# Mutations in a minibinder against flagellar protein FliT

The target is flagellar protein FliT from Chromatiales.

Target sequence: MRIRHQKPGRHRAGLPKVPSSACLRAPTVGDVIALSQAMIQSARANDWDAVQLLQQQREGGIQSLFAKIEPDDREILAQAMQQVLDYDRVLVTLTEEYRADLSRQHKHLRTGRKAASAYVSL

Starting minibinder sequence: VDRSSLSPRELEEELERALDRFRRILAEPDSEDARRRREEAHAEILDVAVDFIFKAKSRGQPRAATGAWLRVLRALRPQ

The predicted pose of the binder on its target:
Amino acid sequence: MRIRHQKPGRHRAGLPKVPSSACLRAPTVGDVIALSQAMIQSARANDWDAVQLLQQQREGGIQSLFAKIEPDDREILAQAMQQVLDYDRVLVTLTEEYRADLSRQHKHLRTGRKAASAYVSL
Amino acid sequence: VDRSSLSPRELEEELERALDRFRRILAEPDSEDARRRREEAHAEILDVAVDFIFKAKSRGQPRAATGAWLRVLRALRPQ
Repeated sequence: MRIRHQKPGRHRAGLPKVPSSACLRAPTVGDVIALSQAMIQSARANDWDAVQLLQQQREGGIQSLFAKIEPDDREILAQAMQQVLDYDRVLVTLTEEYRADLSRQHKHLRTGRKAASAYVSL
Repeated sequence: VDRSSLSPRELEEELERALDRFRRILAEPDSEDARRRREEAHAEILDVAVDFIFKAKSRGQPRAATGAWLRVLRALRPQ
């Protein structure tokens, strides 16, 4: 569990000395993957409003990624694109299952109403 | 494959041809050979798309890079 008590780190005098190779790598690749995983978890929880919001956030993350990625990150980008595609295939499957479930609920309501109508007509 | 000499337009044309090839294979009856060729076409699309993204970025066109990513996702998504 992440510490929820976060201090704003936007003090100019508080900027750490640092450069390190880790800071040069775009954390936005990890953000895009994490957002994709969160979308799947929300879809499995049937929270499709959250899926929609996370998708918008992921598009912003992708735009930020392309602004920062460097040619040396070519393999990382290709792997990230493939991972996002793999996650999106899972999301499509979950979407199809959700739509099928809604259709079954609508069909059950029609069937129950049809049976009730038949009973009344007798 | 080295595409560093291609222009952004040439790379976009290559990407579109790769997408068209993938779509044609999807229209074929399912078979082991068709699945194998689909996987190869899929890999080619990603390879060309990555080259286009970096070319667009180097020309100061990050929106074109984002657009290419979204186009690839839509085309390769199952439907």

All structures and binding effects described here are computed rather than measured, and may be mistaken.

## Arginine 77 to serine

The first mutant changes binder arginine 77 to serine, and the predicted effect is neutral. Arg77 forms a salt bridge with target Asp88 and rests against Val92, but also lies near the target's positive Arg58. Serine gives up the attraction and the repulsion together, which may cancel out. The starting sequence remains the working design.

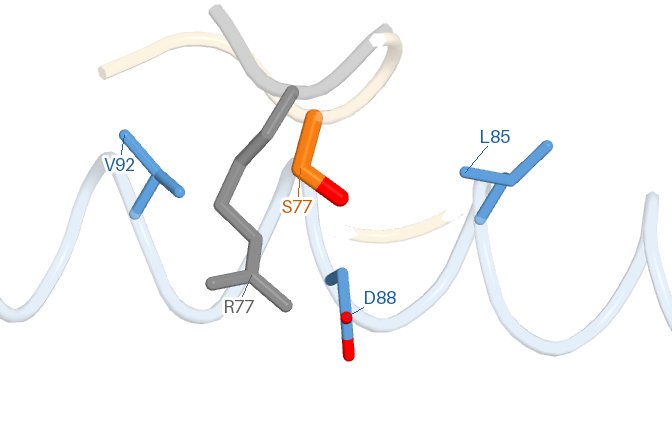
Arginine 77 to serine, with the old side chain in gray, the new in orange, and target Leu85, Asp88 and Val92 in blue. Here and below, any dashes link polar atoms that lie close in one sampled model; the text counts only contacts that most of the models share.

## Aspartate 47 to glutamate

Changing binder aspartate 47 to glutamate leaves predicted binding about the same. The longer side chain loses the salt bridge to target Arg74, while binder Arg3 no longer sits near that like charge, a possible compensation. The mutation is not kept.

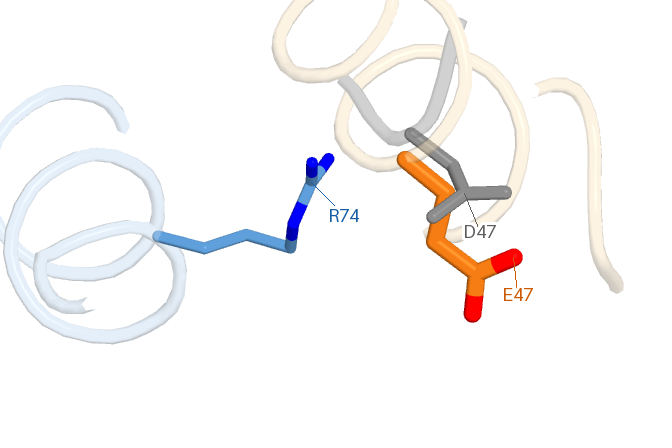
Aspartate 47 to glutamate, beside target Arg74.

## Valine 50 to leucine

With valine 50 changed to leucine, the design is expected to be a stronger binder. From the binder's second helix, both side chains contact target Arg74, Leu77 and Ala78, so leucine probably fills the same space more completely. Elsewhere, binder Arg3 is no longer near target Arg74, and binder Ile53 loses contact with target Leu77. This mutant becomes the working design.

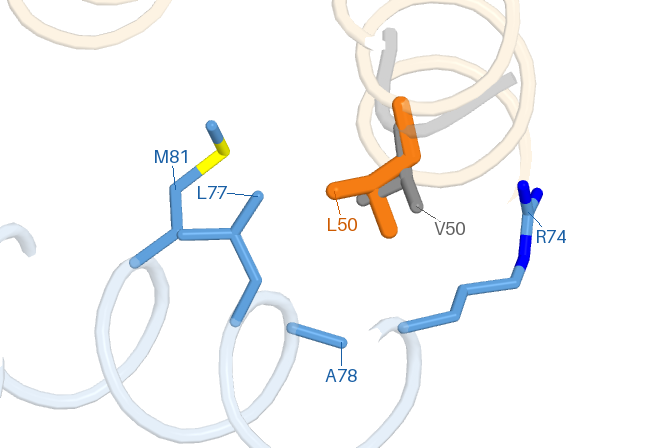
Valine 50 to leucine, among target Arg74, Leu77, Ala78 and Met81.

## Arginine 74 to aspartate

Mutating the binder's own arginine 74 to aspartate has no appreciable predicted effect. The arginine touches Leu122 at the end of the target chain, whereas aspartate finds no lasting partner. That contact appears to contribute little, and the working design is unchanged.

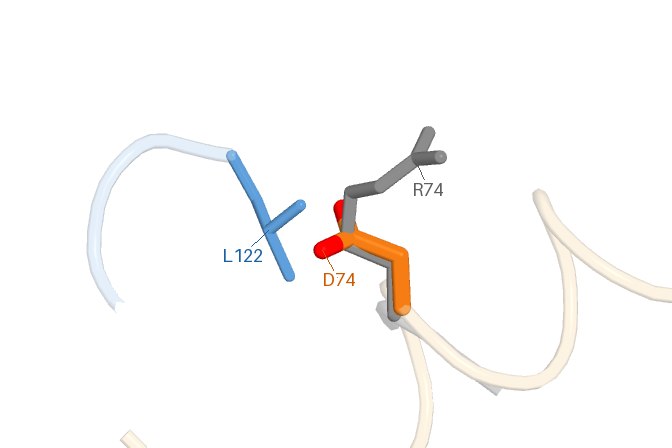
Binder arginine 74 to aspartate, near target Leu122.

## Histidine 42 to serine and leucine 73 to isoleucine

This mutant combines histidine 42 to serine with leucine 73 to isoleucine, and the predicted effect is negative. Binder Ser42 lacks the histidine's hydrogen bond to target Gln82. Binder Ile73, branched closer to the backbone than leucine, keeps target Leu85 but loses Val84. Either loss could be responsible, and neither mutation is retained.

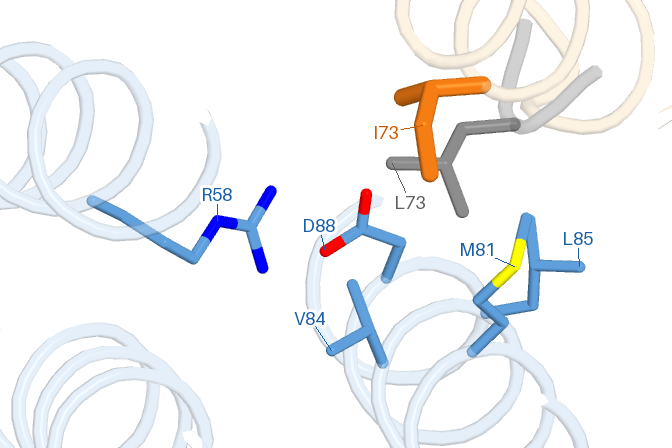
Leucine 73 to isoleucine, with target Met81, Val84, Leu85 and Asp88.

## Leucine 50 to tyrosine

Changing leucine 50 to tyrosine is expected to give a much weaker binder. Leucine fits against target Arg74, Leu77 and Ala78, but with tyrosine the binder cannot be placed reliably on the target. A rigid ring with a polar tip is probably more than this site can accommodate. Leu50 stays.

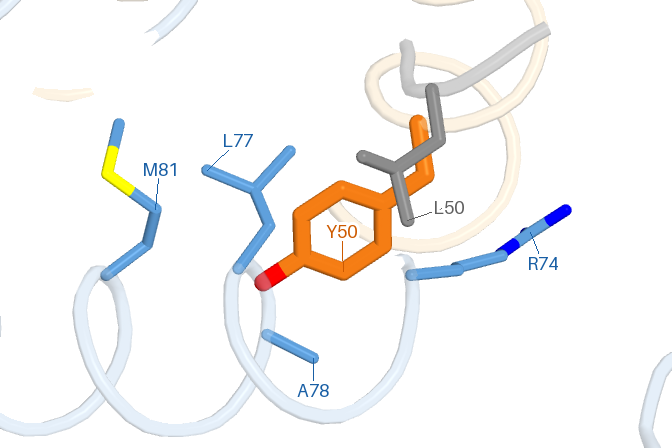
Leucine 50 to tyrosine, with target Arg74, Leu77, Ala78 and Met81.

## Lysine 57 to valine

For binder lysine 57 to valine, the predicted effect is positive. Lysine lies against target Ile69 and donates a hydrogen bond to its backbone. Valine cannot make that bond, but touches both Ile69 and Phe66 of the target, suggesting that a compact nonpolar group suits this patch better than a flexible charged one. Although binder Leu50 loses contact with target Arg74, Val57 joins the working design.

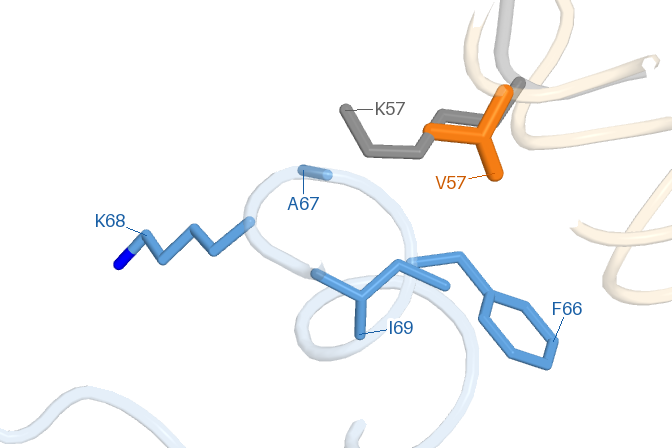
Lysine 57 to valine, beside target Phe66, Ala67, Lys68 and Ile69.

## Serine 58 to alanine and leucine 70 to serine

Together, serine 58 to alanine and leucine 70 to serine make little difference to predicted binding. Binder position 58 has no persistent target contact in either form. Ser70 only grazes target Glu59, where leucine rests more fully, and binder Thr66 loses target Phe66. These contacts seem peripheral, and the pair is set aside.

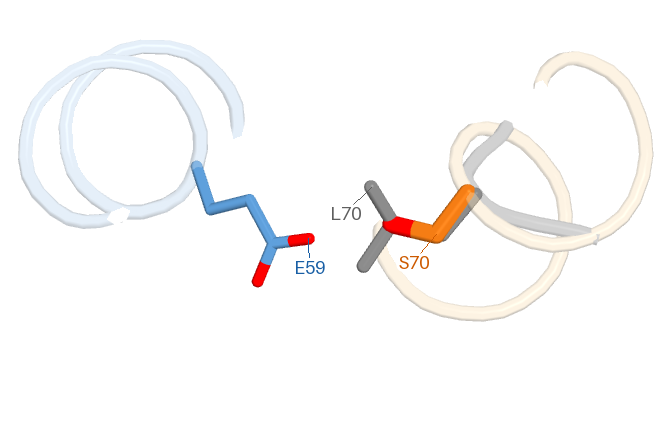
Leucine 70 to serine, next to target Glu59.

## Aspartate 47 to glutamate and tryptophan 69 to phenylalanine

Pairing aspartate 47 to glutamate with tryptophan 69 to phenylalanine has a strongly negative predicted effect. In the working design, Asp47 holds target Arg74 through a salt bridge and a backbone hydrogen bond, and Glu47 keeps neither. Binder Trp69 lies among target Ile62, Phe66, Leu77, Met81 and Val84, and the smaller ring no longer reaches Leu77. The bond from binder His42 to target Gln82 also disappears. Loosening several sites at once may explain the size of the loss, and the mutant is discarded.

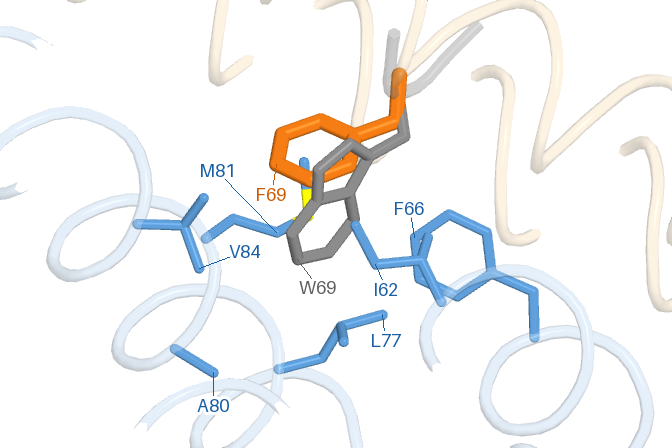
Tryptophan 69 to phenylalanine, among target Ile62, Phe66, Leu77, Met81 and Val84.

## Alanine 65 to leucine and proline 78 to aspartate

The mutant carrying alanine 65 to leucine and proline 78 to aspartate is expected to be a far weaker binder. Binder Ala65 sits against target Phe66, and binder Pro78 against target Arg89, but the mutant yields no dependable model of the complex. Leucine may crowd Phe66, or losing proline may loosen the binder's tail. The two effects cannot be separated, and both mutations are dropped.

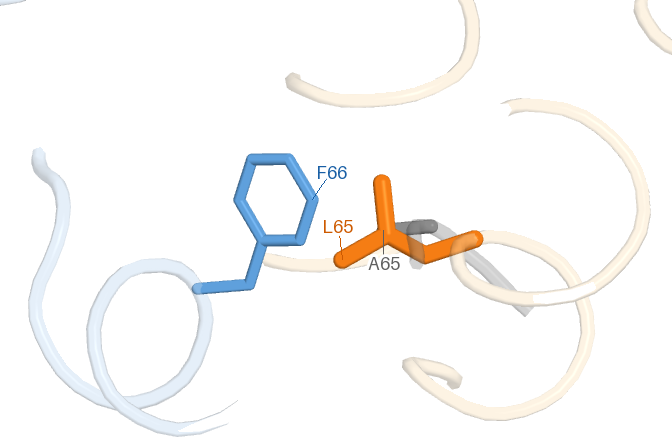
Alanine 65 to leucine near target Phe66, with the mutant laid onto the working design's pose.

## Tryptophan 69 to phenylalanine

Made alone, tryptophan 69 to phenylalanine has a roughly neutral predicted effect. Binder Phe69 retains target Ile62, Phe66 and Met81 while losing Leu77 and Val84, and binder Thr66 parts from target Phe66. The smaller ring apparently suffices here, which suggests that its earlier cost depends on the accompanying Glu47. The working design keeps Trp69.

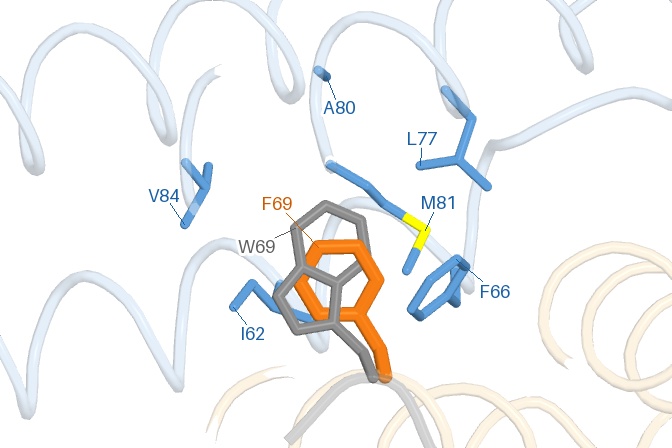
Tryptophan 69 to phenylalanine, with target Ile62, Phe66, Leu77, Met81 and Val84.

## Phenylalanine 54 to arginine

When binder phenylalanine 54 is changed to arginine, the predicted effect is strongly negative. Phe54 nestles against the target loop of Ile69, Glu70 and Pro71, along with Arg74 and Leu77 in the following helix. The mutant has no trustworthy bound arrangement, plausibly because it removes the ring and brings a positive charge near target Arg74. It is not carried forward.

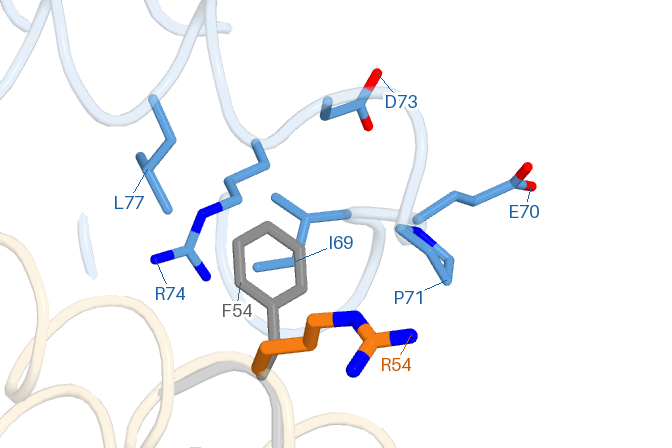
Phenylalanine 54 to arginine, laid onto the working design's pose beside target Ile69, Pro71, Arg74 and Leu77.

## Phenylalanine 54 to alanine

Changing phenylalanine 54 to alanine is expected to give a weaker binder. Alanine keeps none of the ring's contacts, and binder His42, Thr66 and Trp69 lose target Gln82, Phe66 and Val84, respectively. New contacts elsewhere, including binder Val72 with target Met81, apparently do not compensate. Since alanine adds neither charge nor bulk, the ring's packing itself seems valuable, and Phe54 is retained.

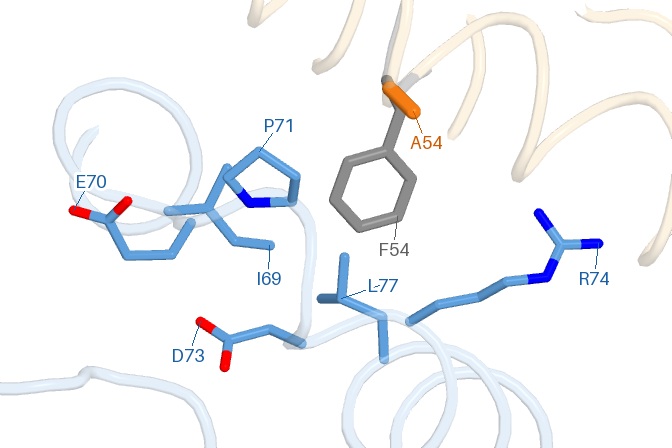
Phenylalanine 54 to alanine, with target Ile69, Glu70, Pro71, Arg74 and Leu77.

## Aspartate 47 to glutamate and phenylalanine 54 to glutamate

Combining aspartate 47 to glutamate with phenylalanine 54 to glutamate produces a large negative predicted effect. Binder Glu54 forms a salt bridge with target Arg74 but abandons the target loop and Leu77, while binder Glu47 keeps only the backbone hydrogen bond to Arg74. A new charge pair seems a poor substitute for aromatic packing, although both mutations may contribute. Neither is adopted.

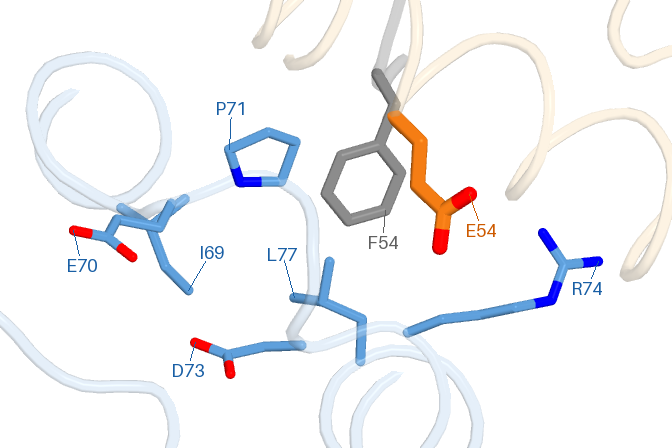
Phenylalanine 54 to glutamate, with target Ile69, Glu70, Pro71, Arg74 and Leu77.

## Leucine 46 to aspartate

From leucine 46 to aspartate, a much weaker binder is expected. In the working design, Leu46 only brushes target Met81, Gln82 and Leu85. Aspartate puts a negative charge against target Leu85 and near Asp86, and the binder shifts, losing the links from its His42 to target Gln82 and its Asp47 to target Arg74. Repulsion and the cost of burying a charge are likely causes, so even a light contact can constrain the chemistry. Leu46 remains.

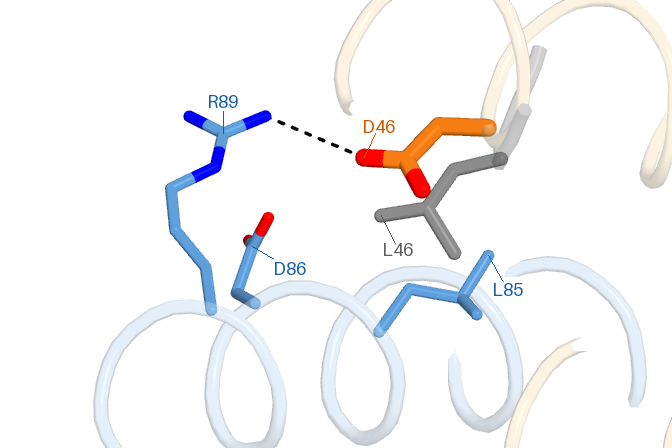
Leucine 46 to aspartate near target Leu85, Asp86 and Arg89, with the old binder laid onto the new pose.

## Histidine 42 to threonine and aspartate 47 to glutamate

Introduced together, histidine 42 to threonine and aspartate 47 to glutamate have a positive predicted effect. Binder Thr42 exchanges the hydrogen bond to target Gln82 for glancing contact with Leu85 and Arg89. Binder Glu47 keeps the salt bridge to target Arg74 without the backbone hydrogen bond. These contacts do not explain the gain, and Thr42 is not tested alone. Both mutations enter the working design.

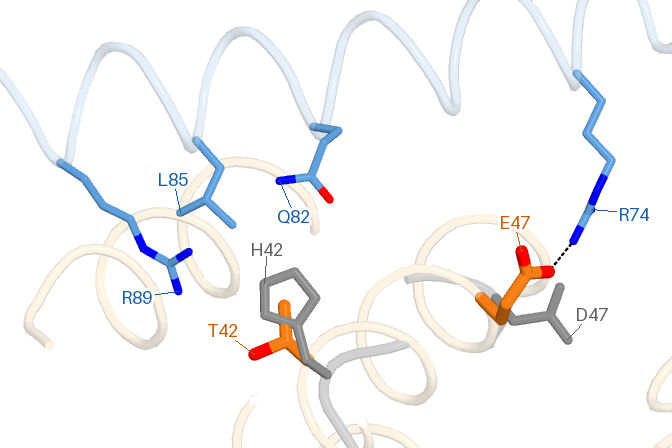
Histidine 42 to threonine and aspartate 47 to glutamate, with target Arg74, Gln82, Leu85 and Arg89.

## Tryptophan 69 to phenylalanine alongside Thr42 and Glu47

In this working design, tryptophan 69 to phenylalanine is expected to make a far weaker binder. The ring again loses target Leu77 and Val84. Now binder Glu47 also loses its salt bridge to target Arg74, and binder Leu46 and Thr66 lose target Met81 and Ile62, respectively. Both unfavorable Phe69 mutants carry Glu47, whereas the neutral one has Asp47, so glutamate may rely on the larger ring to hold the binder in position. Trp69 is kept.

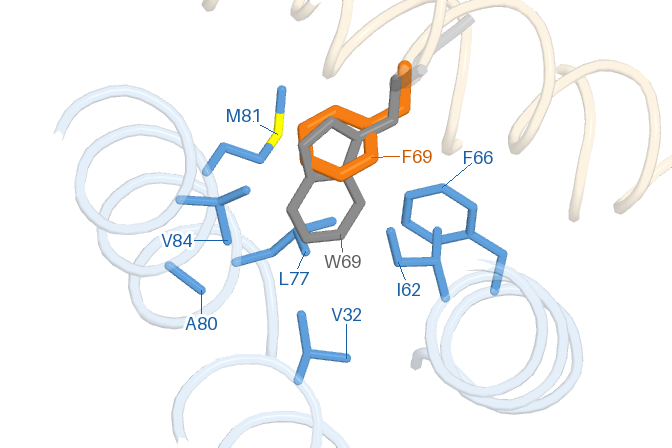
Tryptophan 69 to phenylalanine, with target Val32, Ile62, Phe66, Leu77, Met81 and Val84.

## Threonine 66 to phenylalanine

The predicted effect of binder threonine 66 to phenylalanine is strongly negative. Threonine touches target Ile62 and hydrogen bonds to Gln63. Phenylalanine spreads across target Glu59, Ile62, Gln63 and Phe66 but forfeits that bond, and binder Arg77 loses its packing against target Asp88. Despite the broader contact, a bulky ring may fit poorly at this partly polar edge. The mutation is not kept.

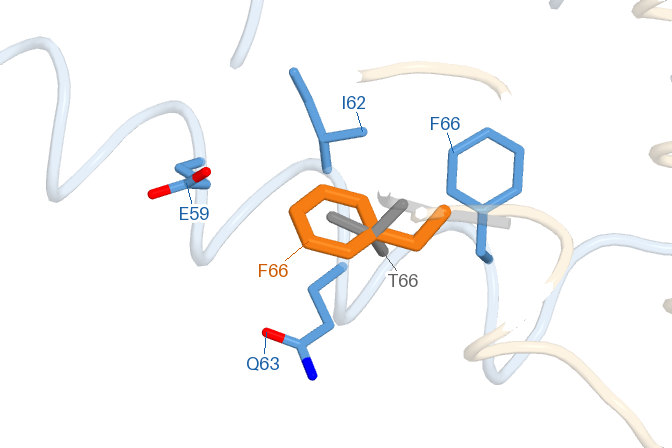
Threonine 66 to phenylalanine, beside target Glu59, Ile62, Gln63 and Phe66.

## The design with Thr42, Glu47, Leu50 and Val57

The best design carries histidine 42 to threonine, aspartate 47 to glutamate, valine 50 to leucine and lysine 57 to valine. It is expected to be a much stronger binder than the starting design, and its interface is modelled with confidence.

Final sequence: VDRSSLSPRELEEELERALDRFRRILAEPDSEDARRRREEATAEILEVALDFIFKAVSRGQPRAATGAWLRVLRALRPQ

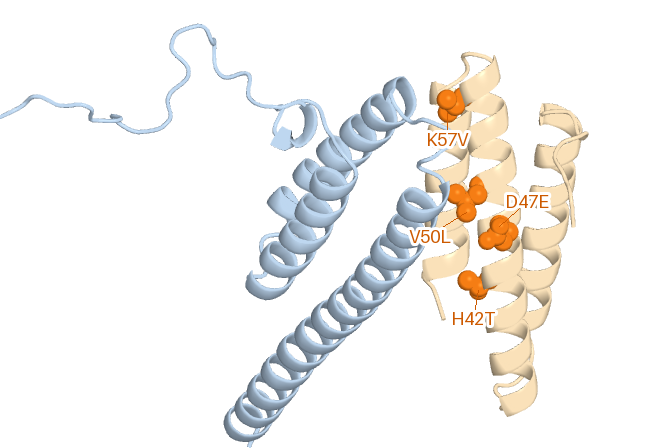
The final complex, with the target in pale blue, the binder in pale orange and the side chains that differ from the start as orange spheres.

The predictions favor a nonpolar core contributed by the binder's second and third helices. An aromatic ring at position 54 covers target Ile69, Pro71, Arg74 and Leu77. At position 69, tryptophan spans the patch from target Ile62 and Phe66 to Leu77, Met81 and Val84, and is safer than phenylalanine. Moderate aliphatic side chains suit positions 50 and 57, with leucine against target Leu77, Ala78 and Met81, and valine against target Phe66 and Ile69. Binder Leu46, Ile53, Ala65, Leu73 and Leu76 extend this surface.

Around the core, the favored design places acidic residues at 47 and 51 against target Arg74, and a small polar threonine at 66 against target Gln63. Glu47 is favored only in company with Thr42, while binder Arg74 and Arg77 each appear replaceable. The predictions argue against aspartate at 46, tyrosine at 50, phenylalanine at 66, small or charged replacements for Phe54, and a smaller ring at 69 when Glu47 is present.